Side-chain swaps in a minibinder against a Methanobacteriales protein

The target was a dinitrogenase iron-molybdenum cofactor biosynthesis domain-containing protein from Methanobacteriales, or possibly one domain of it.

Target sequence: MKIAIASQGREIESQTSDLFGRSRDFIILKMVDDKIITIESVENPFRKDKAAGNLAAQFLAGENINILITGKLGHVALRVLNNASITAYKSHRGTVKQNINLYQQGKLTKLSNLQAGFPTGK

Starting binder sequence: SLEAMKKIFEEILNPKDKIMVRYLAKKKGMSPEEYLMDTADSKNDAIVEKVAGMTEEEVREYVKRNQ

Predicted complex (target, then binder):
């Protein structure tokens, strides 16, 4: 299972990014039986682009990712990710490492199209 | 690129998303792909929030009534 985390830096001690498309790096974990097997960092090539979030989502769609832990992202970016079978979770303020722990504890909230960027008035 | 946005619009967005993107793009005097290039993904138009709980048919009716 591969997990990507939207990050301000290259290391698991880096802070998570508040905005998906403006992430400096994606930190990618390979996990087997709740154990981290590999950790790598991939620079976000689109962070300065006008359509950063949509392009970054399309980039991650090609990276064989199963789970994304991220800050805010728009409805279209979320649709792109879900179309590629990537499940997104909302990161908490803190480090990438802290958010990995929260994910493993089941404490992160799953993002859905009804919750992408807004509470609904349903 | 516009080609990437065109592919997202045509191949990835569901019918409800396409209706809403067409509507919002038209309000800004843009094509759907220009709209997708111009819109920051971390920000959504207020109208996107309003229709998030609607069915496709409800979105069509909303768009029709609001031009």
């Amino acid at each position: 299972m591969k997990i990507a985390i939207a990050s301000q830096g290259r290391e698991i001690e880096s802070q998570t990014s508040d905005l998906f498309g403006r992430s400096r790096d994606f930190i990618i974990l390979k996990m087997v039986d709740d154990k981290i097997i590999t950790i790598e960092s991939v620079e976000n090539p689109f962070r300065k682009d006008k359509a950063a979030g949509n392009l970054a989502a399309q980039f991650l769609a090609g990276e064989n990712i199963n789970i994304l832990i991220t800050g805010k992202l728009g409805h279209v970016a979320l649709r792109v990710l879900n179309n590629a079978s990537i499940t997104a979770y909302k990161s908490h303020r803190g480090t990438v490492k802290q958010n990995i722990n929260l994910y493993q504890q089941g404490k992160l909230t799953k993002l859905s199209n009804l919750q992408a960027g807004f509470p609904t008035g349903k | 690129s516009l080609e990437a946005m065109k592919k997202i619009f045509e191949e990835i967005l569901n019918p409800k998303d396409k209706i809403m993107v067409r509507y919002l793009a038209k309000k800004k005097g843009m094509s759907p792909e220009e709209y997708l290039m111009d819109t920051a993904d971390s920000k959504n138009d207020a109208i996107v929030e309003k229709v998030a709980g609607m069915t496709e048919e409800e979105v069509r009716e909303y768009v029709k009534r609001n031009q």

All structures and binding outcomes below were predicted by computer, and none was measured.

Mutant 1. With the swaps A4L and N14Q, the binder was predicted to bind about as well as its parent, the starting design. In helix 1, the binder's L4 only grazed target L55 and Q58, as alanine had. In the following loop, Q14 reached target R79 and hydrogen-bonded to it, but binder K16 also came close to that arginine. Repulsion between the positive charges may have offset the new bond. Neither swap was kept.

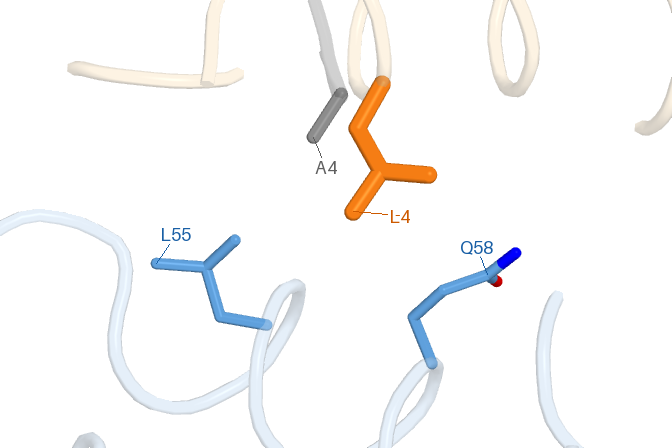
A4L beside target L55 and Q58, with the old side chain in gray, the new one in orange and target residues in blue. These views use one predicted model apiece and draw its polar contacts as dashes; the description keeps to bonds found in a majority of the models.

Mutant 2. The binder bearing N14T was expected to stick to the target better than the parent. Asparagine had scarcely met target R79, whereas threonine rested against it. Target H75 also changed hydrogen-bond partners, from binder D17 to binder N44. A compact, branched side chain may have fitted well against the long arginine, without the approach of K16 seen in the glutamine mutant. This design became the parent.

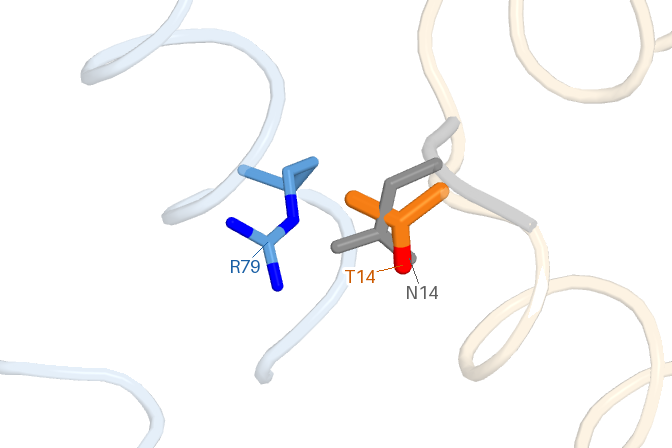
N14T beside target R79.

Mutant 3. Taken together, M5I and M37Q gave weaker predicted binding than the parent. In helix 1, binder M5 had lain against target A51, N54 and L55, and in helix 3, M37 had also touched A51. The mutant could not be placed reliably on the target. Branching at position 5 or polarity at position 37 might have disturbed this largely nonpolar patch, but the effects could not be separated. Both swaps were dropped.

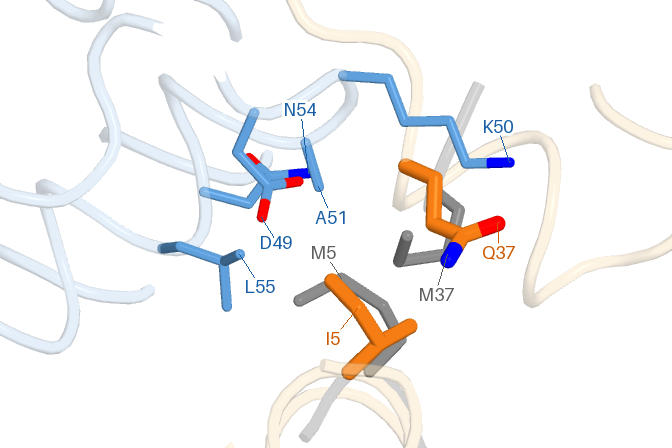
M5I and M37Q near target D49, K50, A51, N54 and L55.

Mutant 4. Judged against the parent, the D17Q and M20L mutant had a firmer predicted hold. Both positions lay in helix 2. Binder D17 had formed a salt bridge with target R79, while Q17 lay against R79 and H75 and hydrogen-bonded to both the backbone and side chain of H75. The longer amide, able to donate as well as accept hydrogen bonds, plausibly suited this site. L20 lost methionine's contact with H75, and binder N44 traded its bond to the H75 side chain for packing, but the backbone of binder I12 gained a bond to R79. The pair was carried forward.

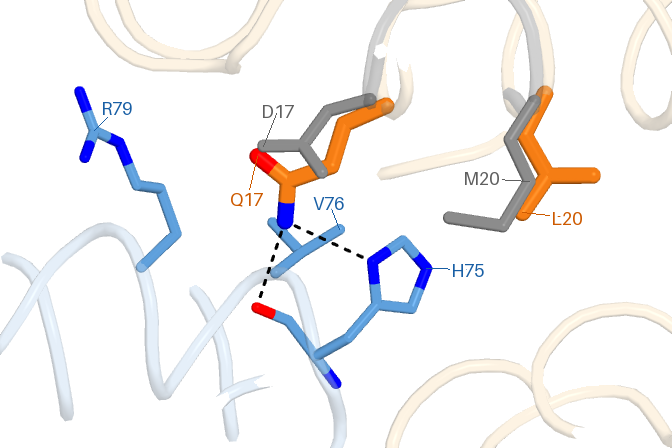
D17Q and M20L near target H75, V76 and R79.

Mutant 5. According to the prediction, the N44D mutant bound far worse than the parent. In helix 4, binder N44 had sat against target G74 and H75 and hydrogen-bonded to the backbone of H75 and A116. D44 found no lasting partner, the binder shifted, and its Q17 lost the bond to the H75 backbone. Aspartate cannot donate a hydrogen bond to a backbone carbonyl, so this parent's arrangement may have depended on the amide. The swap was rejected.

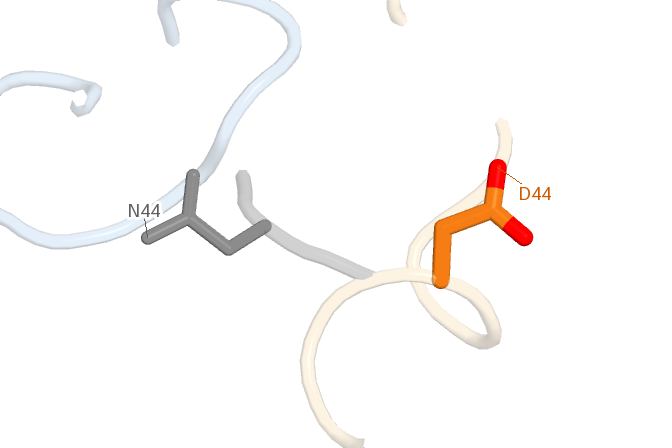
N44D, with the old binder laid onto the new pose and no target residue close enough to be drawn.

Mutant 6. The binder bearing V21I and D38N was predicted to stick better than the parent. In helix 2, I21 came just within reach of target H75 and V76, where valine had made no consistent contact. In helix 3, N38 skimmed target K50 much as aspartate had. The backbone of binder D41 gained a hydrogen bond to that of target G74, while the backbone of binder L36 lost one to target N54. These small changes did not clearly explain the gain. Both swaps entered the parent.

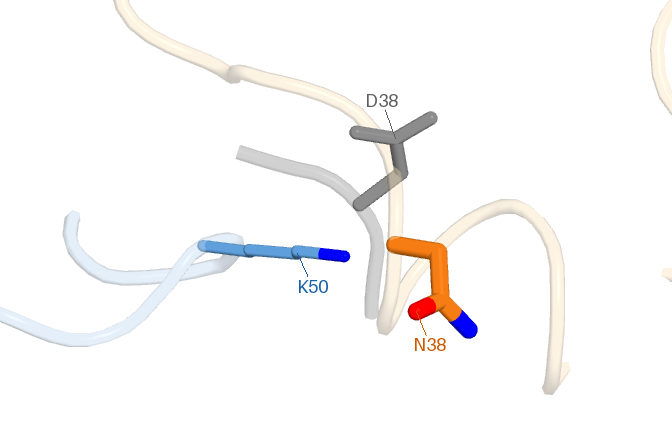
D38N beside target K50.

Mutant 7. In combination, Q17R and M37V were predicted to bind much less tightly than the parent, and no dependable binding geometry emerged. Binder Q17 had hydrogen-bonded to target H75 and lain against R79 and F118, whereas M37 had only brushed target K50 and A51. An arginine at 17 would have put a bulky positive group next to R79 and probably disrupted the H75 bonds, although the valine could also have contributed. The parent was retained.

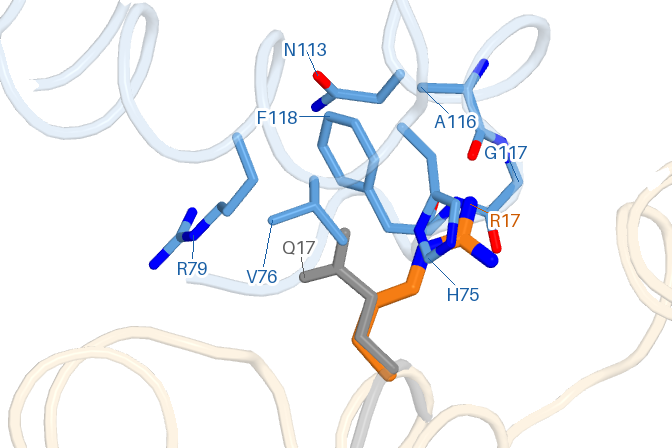
Q17R laid onto the earlier design's pose, near target H75, V76, R79 and F118.

Mutant 8. Relative to the parent, the L13I, M37Q and T39K mutant had a much looser predicted hold, and its position on the target was uncertain. The binder's loop residue L13 had rested on target V76, while M37 and the loop residue T39 had lain at the fringe of target K50 and A51. Altered branching against V76, a polar residue at 37 and a new positive charge near K50 were all possible causes. None of the swaps was kept.

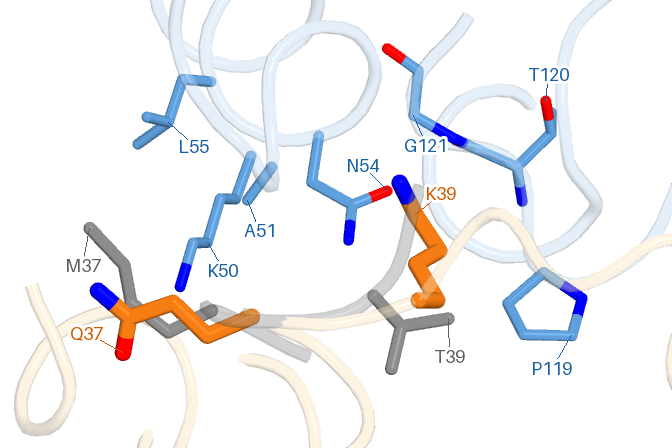
T39K and M37Q near target K50, A51, N54 and L55.

Mutant 9. In the prediction, the A4N, K7R and M37N mutant bound far worse than the parent and had no well-defined placement. Binder A4 and K7, both in helix 1, had made only glancing contact with target Q58, as had M37 with target K50 and A51. Such light contacts did not account for the loss. Asparagine is a poor helix former and might have unsettled helix 1 or helix 3. The mutant was discarded.

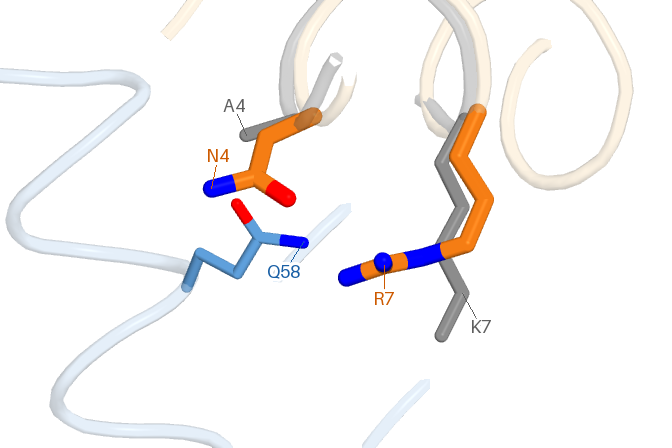
A4N and K7R laid onto the earlier design's pose, near target Q58.

Mutant 10. The binder bearing M37L and S42G was expected to stick about as well as the parent. L37 formed a backbone-to-backbone hydrogen bond with target A51. In the loop before helix 4, S42 had rested on target L19, whereas G42 only skirted L19 and target residues 72 to 74. Binder D41 exchanged its bond to target G74 for one to the backbone of target G21. Gains and losses appeared to balance, and leucine, close to methionine in size and hydrophobicity, seemed acceptable at 37. The parent was unchanged.

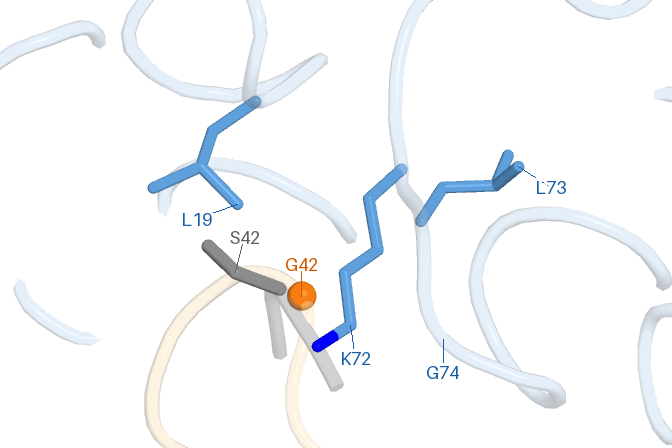
S42G near target L19, K72, L73 and G74.

Mutant 11. Taken alone, M37E was predicted to make binding far less tight than in the parent, and the complex could not be modelled with confidence. Binder M37 had only lightly touched target K50 and A51, yet this single swap showed that the position mattered. Glutamate might have been expected to pair with K50, but the cost of placing a charge near target A51 and L55 may have been greater. Methionine was kept.

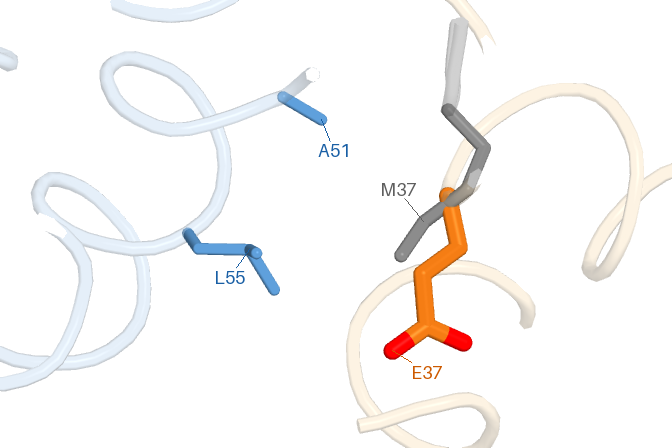
M37E near target A51 and L55.

Mutant 12. Compared with the parent, the S1W, K7L and N44H mutant had a far looser predicted hold, with no trustworthy placement. Binder S1, at the chain's start, and K7 had been marginal to target L55 and Q58, respectively. N44 had fitted against target G74 and H75 and hydrogen-bonded to the H75 backbone. A histidine ring may have been too bulky there, though the other swaps could not be excluded. All were dropped.

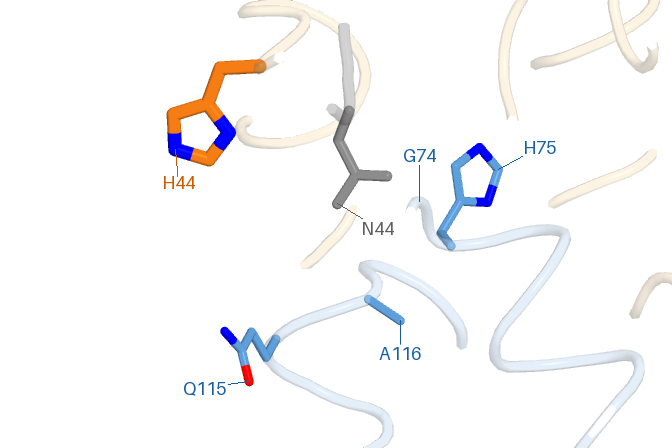
N44H laid onto the earlier design's pose, near target G74, H75, Q115 and A116.

Mutant 13. The prediction had the A4V mutant binding far worse than the parent. Valine pressed on target Q58, which alanine had hardly reached, and the binder moved. Its M37 gained contact with target L55, and its D45 with target G74 and the H75 backbone. However, binder M5 left target N54, T14 left target R79, and Q17 lost its bond to the H75 backbone. In this parent, closer contact at position 4 apparently came at the expense of more useful ones. The swap was not kept.

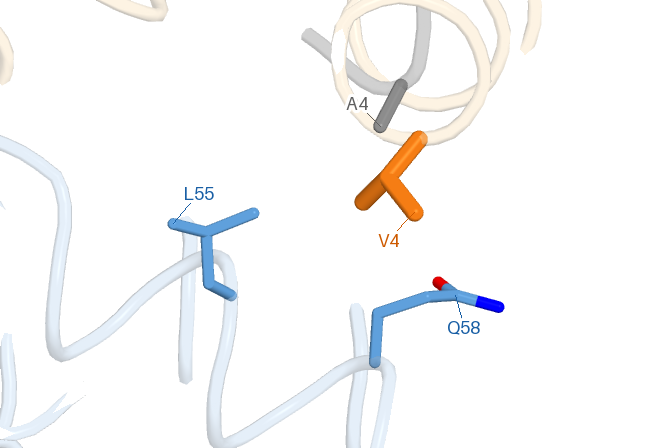
A4V beside target L55 and Q58.

Mutant 14. The binder bearing A40P, K43A and K64R was predicted to stick better than the parent. The loop residue P40 stayed at the edge of target K50, and neither position 43 in helix 4 nor position 64 in helix 5 engaged the target before or after. The binder nevertheless shifted. Its A4 settled against target Q58 with a backbone hydrogen bond and its I8 met target N54, while I12, L13 and T14 gave up interactions with target R79 and V76. Proline may have stiffened the loop, but any benefit seemed indirect and could not be assigned to one swap. This mutant became the parent.

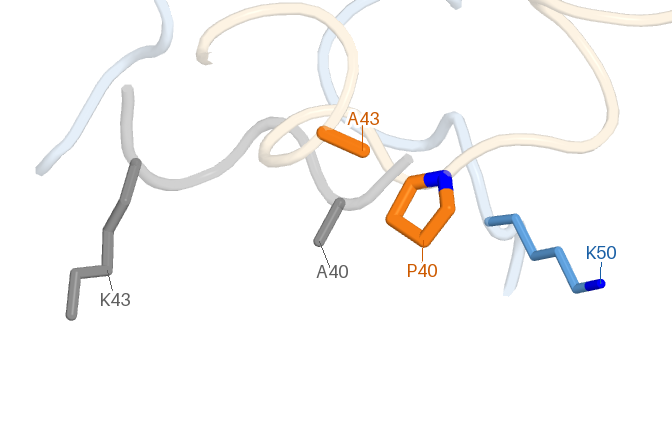
A40P and K43A, with target K50.

Mutant 15. Introduced alone into the new parent, M37E was predicted to bind much less tightly. Binder M37 had now been resting on target L55, whereas E37 only grazed target K50 and A51. Binder M5 and D41 both lost contact with target N54, and binder D45 lost a hydrogen bond to the backbone of target V76. The result again suggested that this nonpolar surface disfavored a carboxylate. The swap was rejected.

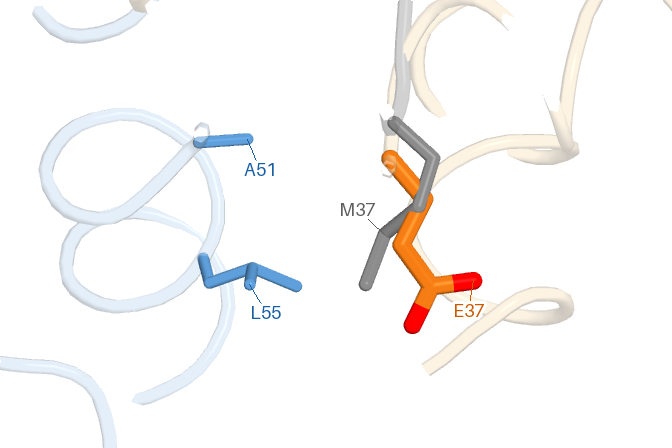
M37E near target A51 and L55.

Mutant 16. Against the parent, the A4V, E33D, S42G and N44D mutant had a firmer predicted hold. V4 kept contact with target Q58 but lost the backbone bond, D33 in helix 3 stayed clear of the target, and G42 just reached target G74. N44 had lacked a stable partner in this parent, and D44 now hydrogen-bonded to target H75. The binder shifted, restoring the interactions of I12, L13 and T14 with target R79 and V76, while I8 left target N54 and Q58 and T14 left target F118. A4V and N44D had each been strongly unfavorable alone in earlier parents, so their effects evidently depended on context. Here, for instance, the asparagine had no bonds to lose. All the swaps were kept.

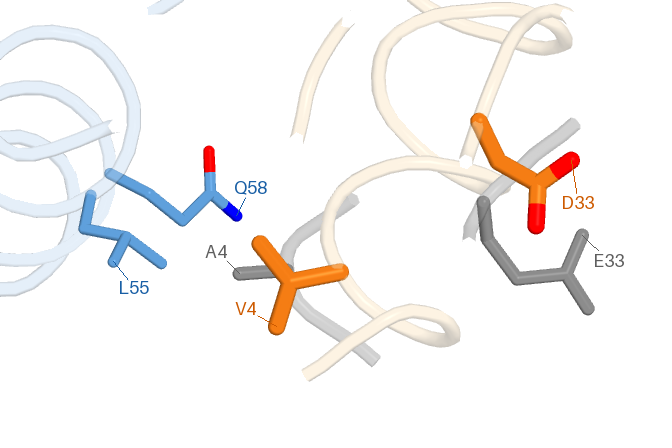
A4V and E33D, with target L55 and Q58.

Mutant 16 was the best design overall, with a confidently modelled interface and far better predicted binding than the start. It carried A4V, N14T, D17Q, M20L, V21I, E33D, D38N, A40P, S42G, K43A, N44D and K64R.

Final binder sequence: SLEVMKKIFEEILTPKQKILIRYLAKKKGMSPDEYLMNTPDGADDAIVEKVAGMTEEEVREYVRRNQ

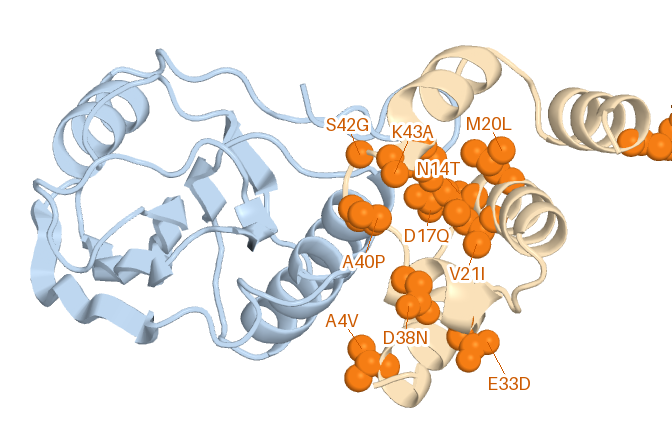
The final complex, with the target in pale blue, the binder in pale orange and side chains that differ from the start as orange spheres.

The predictions favored a binder that covered the target helix running through H75, V76, R79, V80 and N83. Nonpolar side chains at binder positions 8, 12, 13 and 36 supplied much of that cover, with a compact threonine at 14 against R79. Target H75 was best served by hydrogen-bonding partners, namely glutamine at binder position 17 and, depending on the pose, asparagine or aspartate at 44. Target F118 was surrounded by binder K16, Q17, L20, V48 and V51. On the neighboring target helix, binder M5 lay on N54 and L55, V4 met Q58 and D41 bonded to the G53 backbone, while binder D45 formed a salt bridge with target K72.

At binder position 37, the predictions favored methionine and tolerated leucine. Glutamate was the clearest residue to avoid there, and glutamine, asparagine and valine appeared only in mutants with weaker predicted binding. Arginine at 17, lysine at 39 and histidine at 44 were also suspect, though none was tested alone. Valine at 4 and aspartate at 44 were favored only in combination with other swaps, and would need reassessing whenever the binder's position changed.